The target is a bacterial low molecular weight phosphotyrosine protein phosphatase. Its binding site consists of a helix and the loops on either side, with aromatic, aliphatic and acidic side chains facing an 84-residue helical minibinder.

Target sequence: MCGRVLFLCTGNYYRSRFSEQWFNHLSSERGLAVRANSRALGLDEDPYFSYPTIAVRTLEKLESLGLEPDPARLPLQVVEEELASAALVVAIKEAEHRQRLAAKFPGWEERVRYWHVHDLDGATPEEALGELEVLVGELVDEMADGSA

Starting binder sequence: SKEELLKGLKLHAFQAIRQAVPISEEEAKKLAKEIGEKTLKEYVERGLTISQAYYQGQDNAREKLIEEGYDVEKYDALIEKLNQ

This is the structural model for those sequences.
Amino acid sequence: MCGRVLFLCTGNYYRSRFSEQWFNHLSSERGLAVRANSRALGLDEDPYFSYPTIAVRTLEKLESLGLEPDPARLPLQVVEEELASAALVVAIKEAEHRQRLAAKFPGWEERVRYWHVHDLDGATPEEALGELEVLVGELVDEMADGSA
Amino acid sequence: SKEELLKGLKLHAFQAIRQAVPISEEEAKKLAKEIGEKTLKEYVERGLTISQAYYQGQDNAREKLIEEGYDVEKYDALIEKLNQ
Repeated sequence: MCGRVLFLCTGNYYRSRFSEQWFNHLSSERGLAVRANSRALGLDEDPYFSYPTIAVRTLEKLESLGLEPDPARLPLQVVEEELASAALVVAIKEAEHRQRLAAKFPGWEERVRYWHVHDLDGATPEEALGELEVLVGELVDEMADGSA
Repeated sequence: SKEELLKGLKLHAFQAIRQAVPISEEEAKKLAKEIGEKTLKEYVERGLTISQAYYQGQDNAREKLIEEGYDVEKYDALIEKLNQ
């Protein structure tokens, strides 16, 4: 079940980690079999961003939605096998992630779905995580309809 | 679970310390264990949420680094960035 939808962000401790848990919660509530995982595109570029295990603002947002966060999982760098095995790959910010995909996994930059959710340099956590809450919910609705 | 929270608190402290001060891996693990265990006790005693425990762990780590004689300027910068 793991790895059917793959969320990508640069560091895998913030946007994609929220998206993964929220997706799995909603999918489970809807009785869907589809599950999500998440990975980093840029963990190997800045090892200082490979920690913490999860952003505190992601923990807070998940708690506000009534979920128990997974505090122990470390960020993980994506490998091609994970891209290839996923039914859908979602890169959270095209402007950040297209070029990383093209550089590290040539061809994949044309094969993923892109969203446009800013990192901390372009949006507050409230704005970004709020937007992801909606986008993930819409994706779960899409999966429930069987169109994905 | 409290076991998963303890693991996360220790990992968070370990990673922050290793990046912020000149310390060996072995010494960082020892401090992180002490910090994580202290923080878990506070979590239980005060009824903290998980995010509150993480904030408390950050404060506990800072305090421990000062006690051990480390300069916390890089630590403070790192935590400020991580907390936004």

All structures and binding effects described here are computed predictions, not measurements.

## Design 1: I79T

The binder carrying I79T is predicted to match the running best, here the starting sequence. Neither isoleucine nor threonine at this helix 4 position holds a steady target contact, which may be why a smaller, polar side chain is tolerated. The swap is not kept.

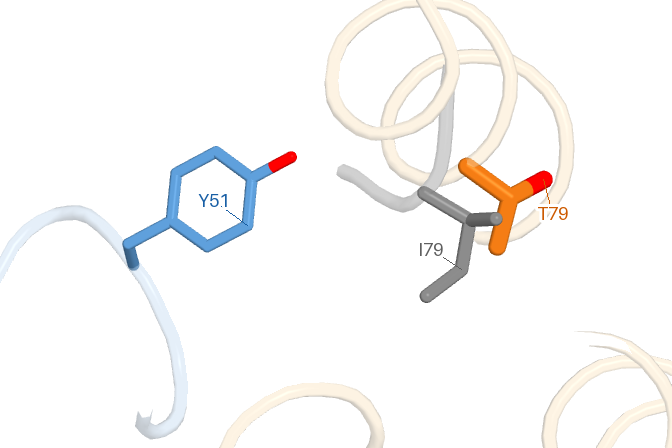
I79T near target Tyr51, with the old side chain in gray, the new one in orange and target residues in blue. Here and below, any dashes link polar atoms that lie close in one sampled model; the discussion ignores those that don't recur across predictions.

## Design 2: T49R

There is reason to expect that T49R weakens binding, and it is dropped. Binder Thr49, in the loop before helix 3, only grazes target Glu63. Arginine might seem a natural partner for that acid, but the variant cannot be placed reliably on the target, so contacts cannot explain the loss.

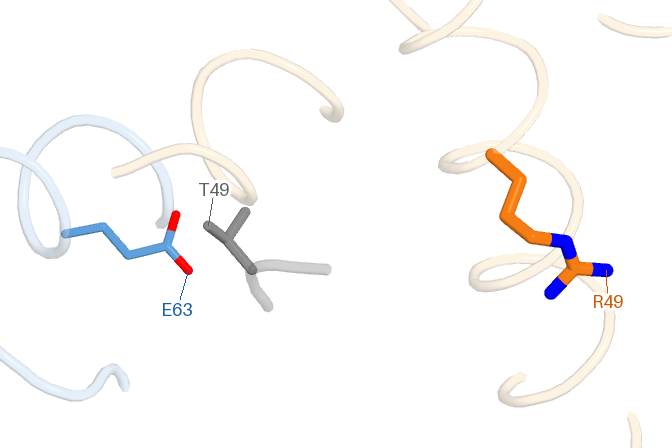
T49R near target Glu63, with the variant laid onto the earlier design's pose.

## Design 3: K81R

For K81R, the predicted outcome is a binder on par with the running best. Binder Lys81, in helix 4, rests against target Phe49, whereas arginine finds no lasting partner. New contacts elsewhere, including backbone hydrogen bonds from binder Asn83 and Gln84 to target Arg57, may compensate. Lysine stays.

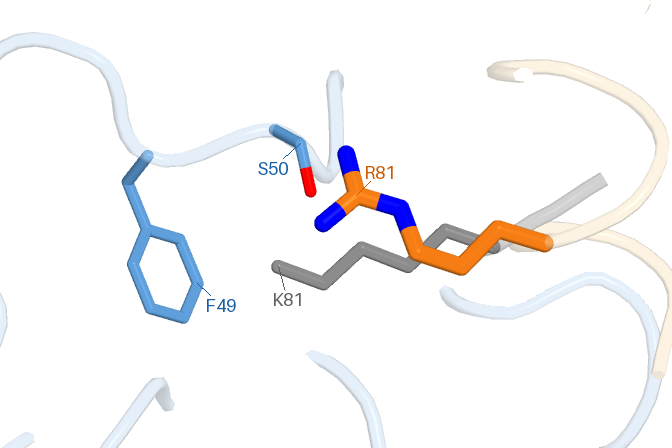
K81R beside target Phe49 and Ser50.

## Design 4: Y54D

The Y54D variant is modelled to bind about the same. Binder Tyr54, in helix 3, lies against target Val56, Leu59 and Pro71 and hydrogen-bonds to Thr53 and the Pro71 backbone. Aspartate retains only the Val56 and Leu59 contacts, but binder His12 now hydrogen-bonds to target Thr53, perhaps offsetting the loss. The swap is set aside.

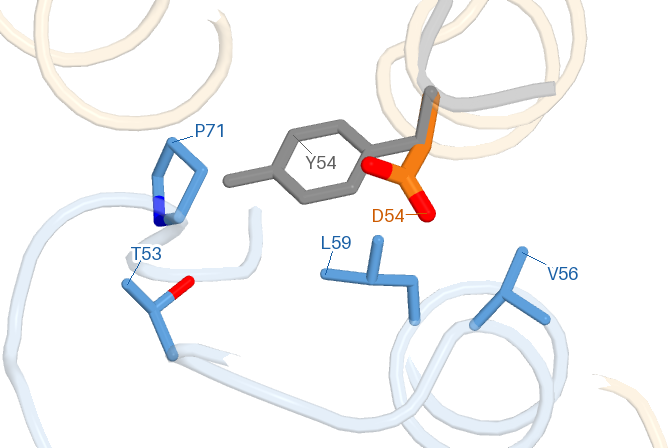
Y54D among target Thr53, Val56, Leu59 and Pro71.

## Design 5: L78M

Assessed for binding, the L78M variant is predicted to hold as strongly as the running best. One hydrophobic side chain replaces another in helix 4, and neither engages the target consistently. Binder Gln84 gains a backbone hydrogen bond to target Arg57 without evident benefit, and leucine remains.

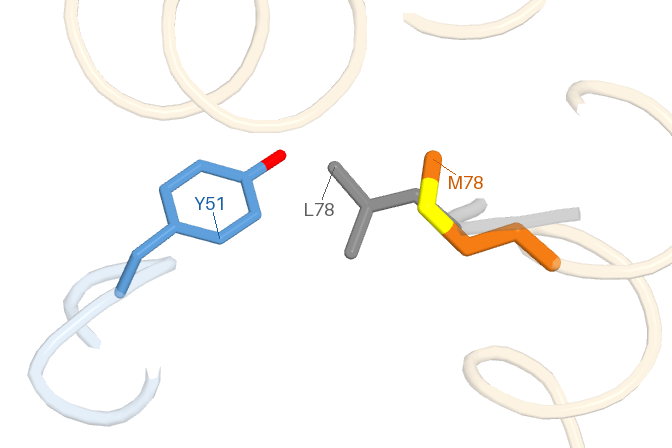
L78M near target Tyr51.

## Design 6: S51Q

Following S51Q, the complex shows severely impaired predicted binding. Binder Ser51, near the start of helix 3, nestles against target Leu59 and Glu60 and hydrogen-bonds to Glu63 through both backbone and side chain. The variant has no dependable bound structure. Plausibly, glutamine is too long to reproduce serine's close fit, and it is rejected.

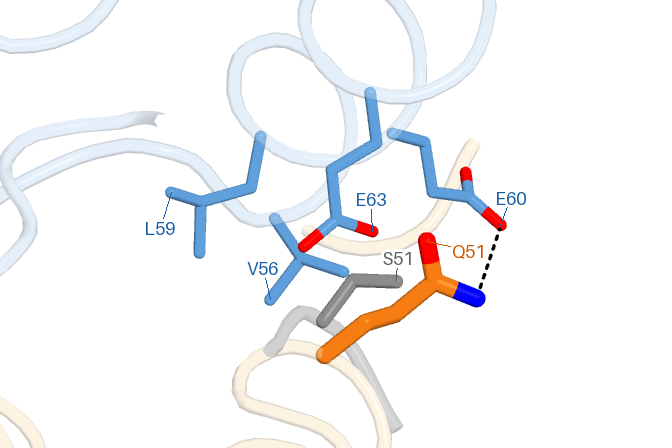
S51Q with target Val56, Leu59, Glu60 and Glu63.

## Design 7: Y55S

With Y55S, the binder is expected to match the running best. Binder Tyr55, in helix 3, covers target Val56 and Glu60 and hydrogen-bonds to the latter, while serine just brushes Val56. Other contacts come and go, with binder Leu11 and Gln15 reaching target Leu74, so the interface may adjust to the missing ring. Tyrosine stays.

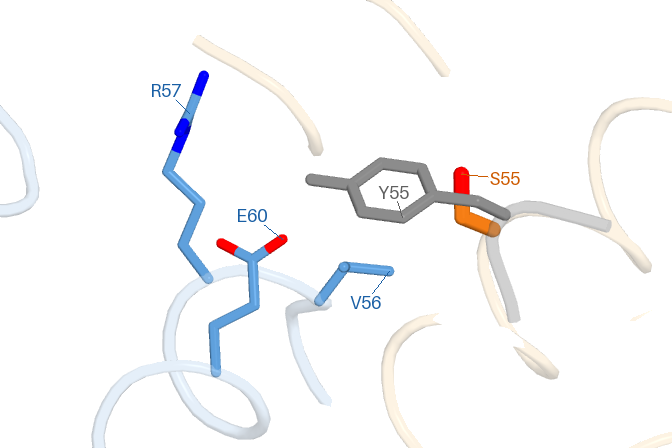
Y55S facing target Val56, Arg57 and Glu60.

## Design 8: I79A

There is reason to expect that I79A makes binding neither stronger nor weaker. Alanine, like isoleucine and threonine, has no steady target partner here, suggesting that this side chain contributes little. Binder Tyr54 loses its hydrogen bond to target Thr53 at no apparent cost. The running best is unchanged.

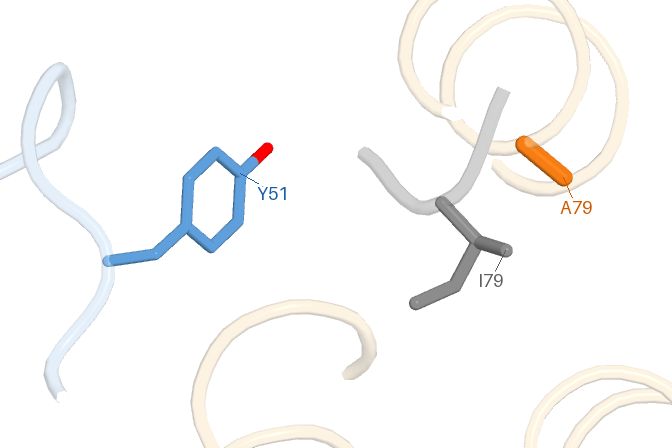
I79A near target Tyr51.

## Design 9: Q19Y

The prediction for Q19Y is a binder level with the running best. Binder Gln19, in helix 1, leans on target Tyr48, and tyrosine meets target Phe49 instead. This looks like an even trade of one aromatic neighbour for another, and the swap is not carried forward.

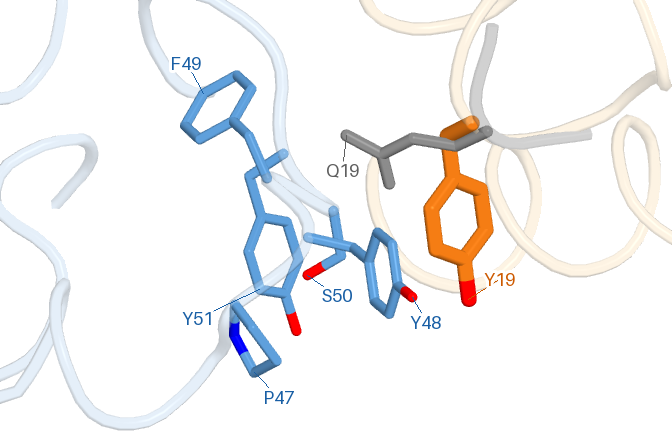
Q19Y alongside target Pro47, Tyr48, Phe49, Ser50 and Tyr51.

## Design 10: T49H

The T49H variant comes out about the same in computed binding. Histidine sits against target Glu63 more fully than binder Thr49 does, without a benefit. The loop thus seems able to accept a larger residue, so arginine's penalty may reflect its particular length or charge. Threonine is retained.

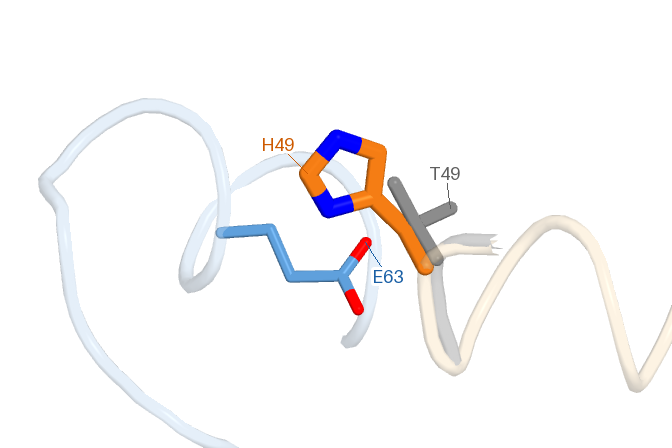
T49H next to target Glu63.

## Design 11: L5V

The L5V variant is predicted to bind more strongly than the running best, and takes its place. Both leucine and valine at this helix 1 position only skim target Pro71. Binder His12 loses contact with target Pro52, while binder Gln84 gains the backbone bond to target Arg57 also seen with neutral swaps. The contacts do not explain the gain.

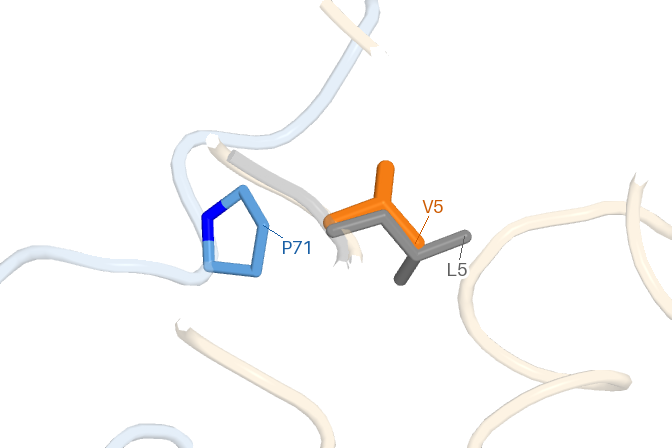
L5V near target Pro71.

## Design 12: I50V

Following I50V, made on the L5V binder, modelled binding is impaired. Binder Ile50, in helix 3, contacts target Leu59 and Pro71, and its backbone hydrogen-bonds to Glu63. Valine preserves all of these, so the cause is unclear, though being a carbon smaller it may fill the hydrophobic patch less well. Isoleucine stays.

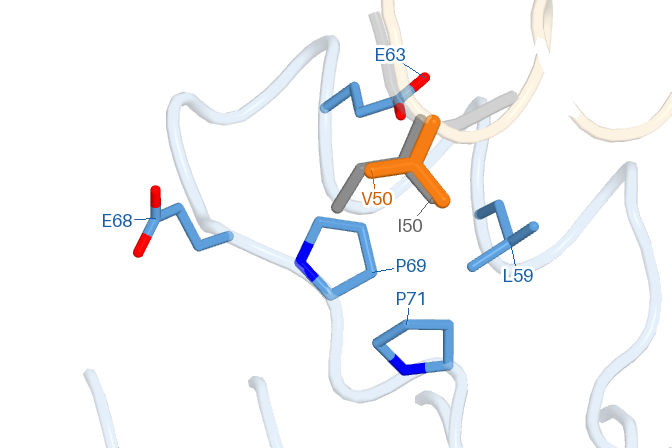
I50V with target Leu59, Glu63, Glu68, Pro69 and Pro71.

## Design 13: E4F

The binder carrying E4F is predicted to underperform the running best. Binder Glu4, in helix 1, lies close to the similarly charged target Asp70. Phenylalanine removes that repulsion but makes only glancing contact with target Pro71 and Ala72. A poorly seated ring may cost more than the charge relief gains, and the swap is dropped.

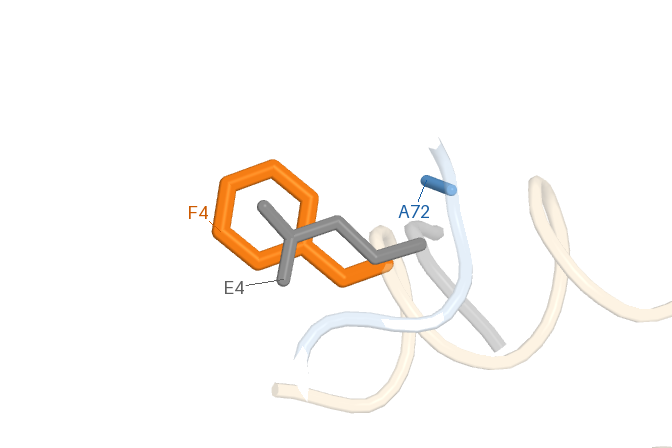
E4F beside target Ala72.

## Design 14: E4R

There is reason to expect that E4R strengthens binding. Where binder Glu4 puts a negative charge near target Asp70, arginine forms a salt bridge with it and also rests on target Ala72. The charge pairing, the added packing or both could account for the gain. E4R joins L5V in the running best.

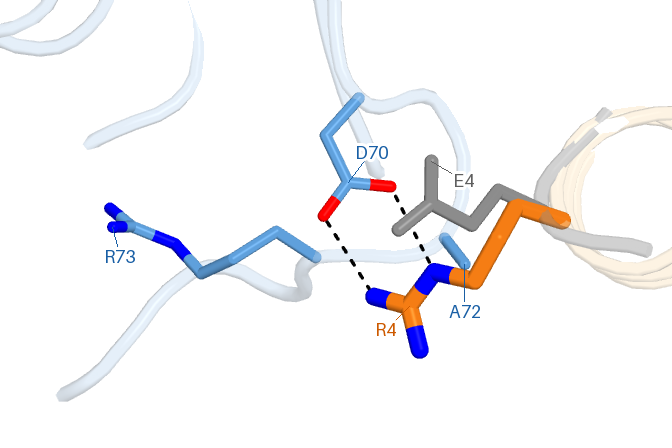
E4R with target Asp70, Ala72 and Arg73.

## Design 15: A16V and Y54M

For A16V and Y54M together, the predicted outcome is a tighter binder, and both enter the running best. In helix 1, binder Val16 reaches target Pro52, where alanine has no steady contact. In helix 3, binder Met54 keeps tyrosine's contact with target Leu59 but gives up Ile54, Val56 and Pro71, including the hydrogen bond to the Pro71 backbone.

Binder His12 also regains target Pro52, and binder Gln15 shifts from target Phe49 and Thr53 to Leu74. Better nonpolar fit is a plausible cause, but neither swap is tested alone, so neither can take the credit.

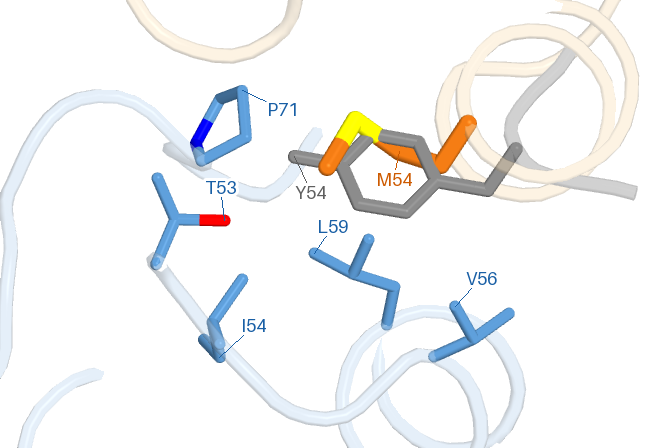
Y54M among target Thr53, Ile54, Val56, Leu59 and Pro71.

## Design 16: R4F

The R4F variant is expected to bind about the same, so arginine stays. Phenylalanine loses binder Arg4's salt bridge to target Asp70 and its hydrogen bond to the Ala72 backbone, but still lies against Ala72. The salt bridge therefore seems dispensable in this background. The ring may sit better here than in E4F, where it scarcely meets the target.

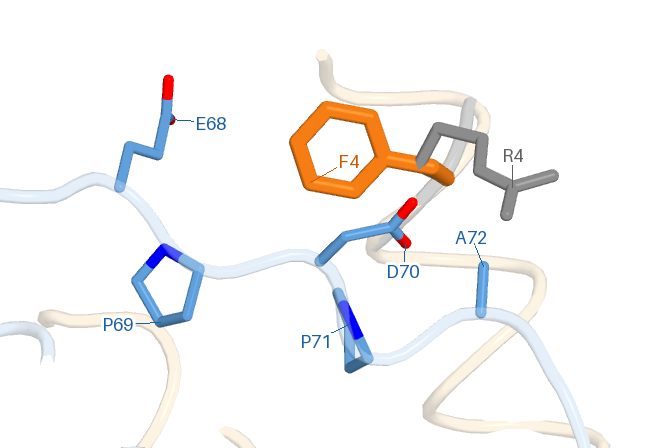
R4F along target Glu68, Pro69, Asp70, Pro71 and Ala72.

## The overall best and what the target favors

Design 15, carrying E4R, L5V, A16V and Y54M, is the best overall. It is predicted to bind far better than the start, with a confidently modelled interface.

Final binder sequence: SKERVLKGLKLHAFQVIRQAVPISEEEAKKLAKEIGEKTLKEYVERGLTISQAMYQGQDNAREKLIEEGYDVEKYDALIEKLNQ

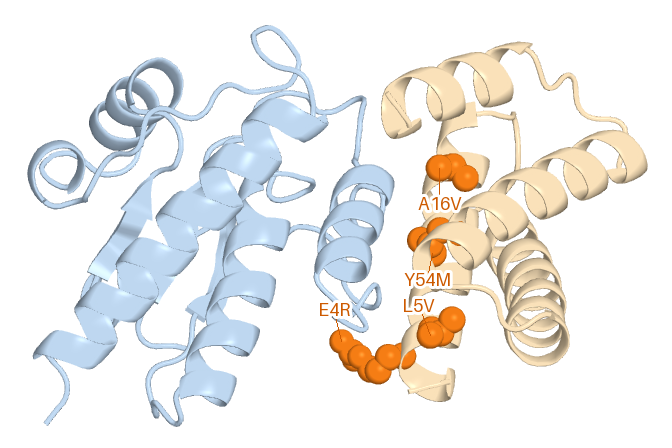
The final complex, with the target in pale blue, the binder in pale orange and the side chains changed by E4R, L5V, A16V and Y54M as orange spheres.

The predictions favor a close fit where binder helix 3 begins. That means isoleucine at position 50 and a small hydrogen-bonding serine at 51, with both backbones bonded to target Glu63. Valine at 50, arginine at neighbouring 49 and especially glutamine at 51 are best avoided. Binder positions 54 and 55 look more forgiving, since each tolerates a small polar replacement for tyrosine.

On helix 1, the predictions favor valine at 16 against target Pro52, tested only together with methionine at 54, and valine at 5 for reasons that remain unclear. Near target Asp70 and Ala72, binder position 4 does better with arginine than with glutamate. Phenylalanine matches arginine there only in the background containing A16V and Y54M.

Binder helix 4 completes the modelled interface, with Leu78, Lys81 and Leu82 around target Phe49, but the swaps tried at 78, 79 and 81 bring no predicted gain. Across this site, an added contact alone is weak evidence of a better design.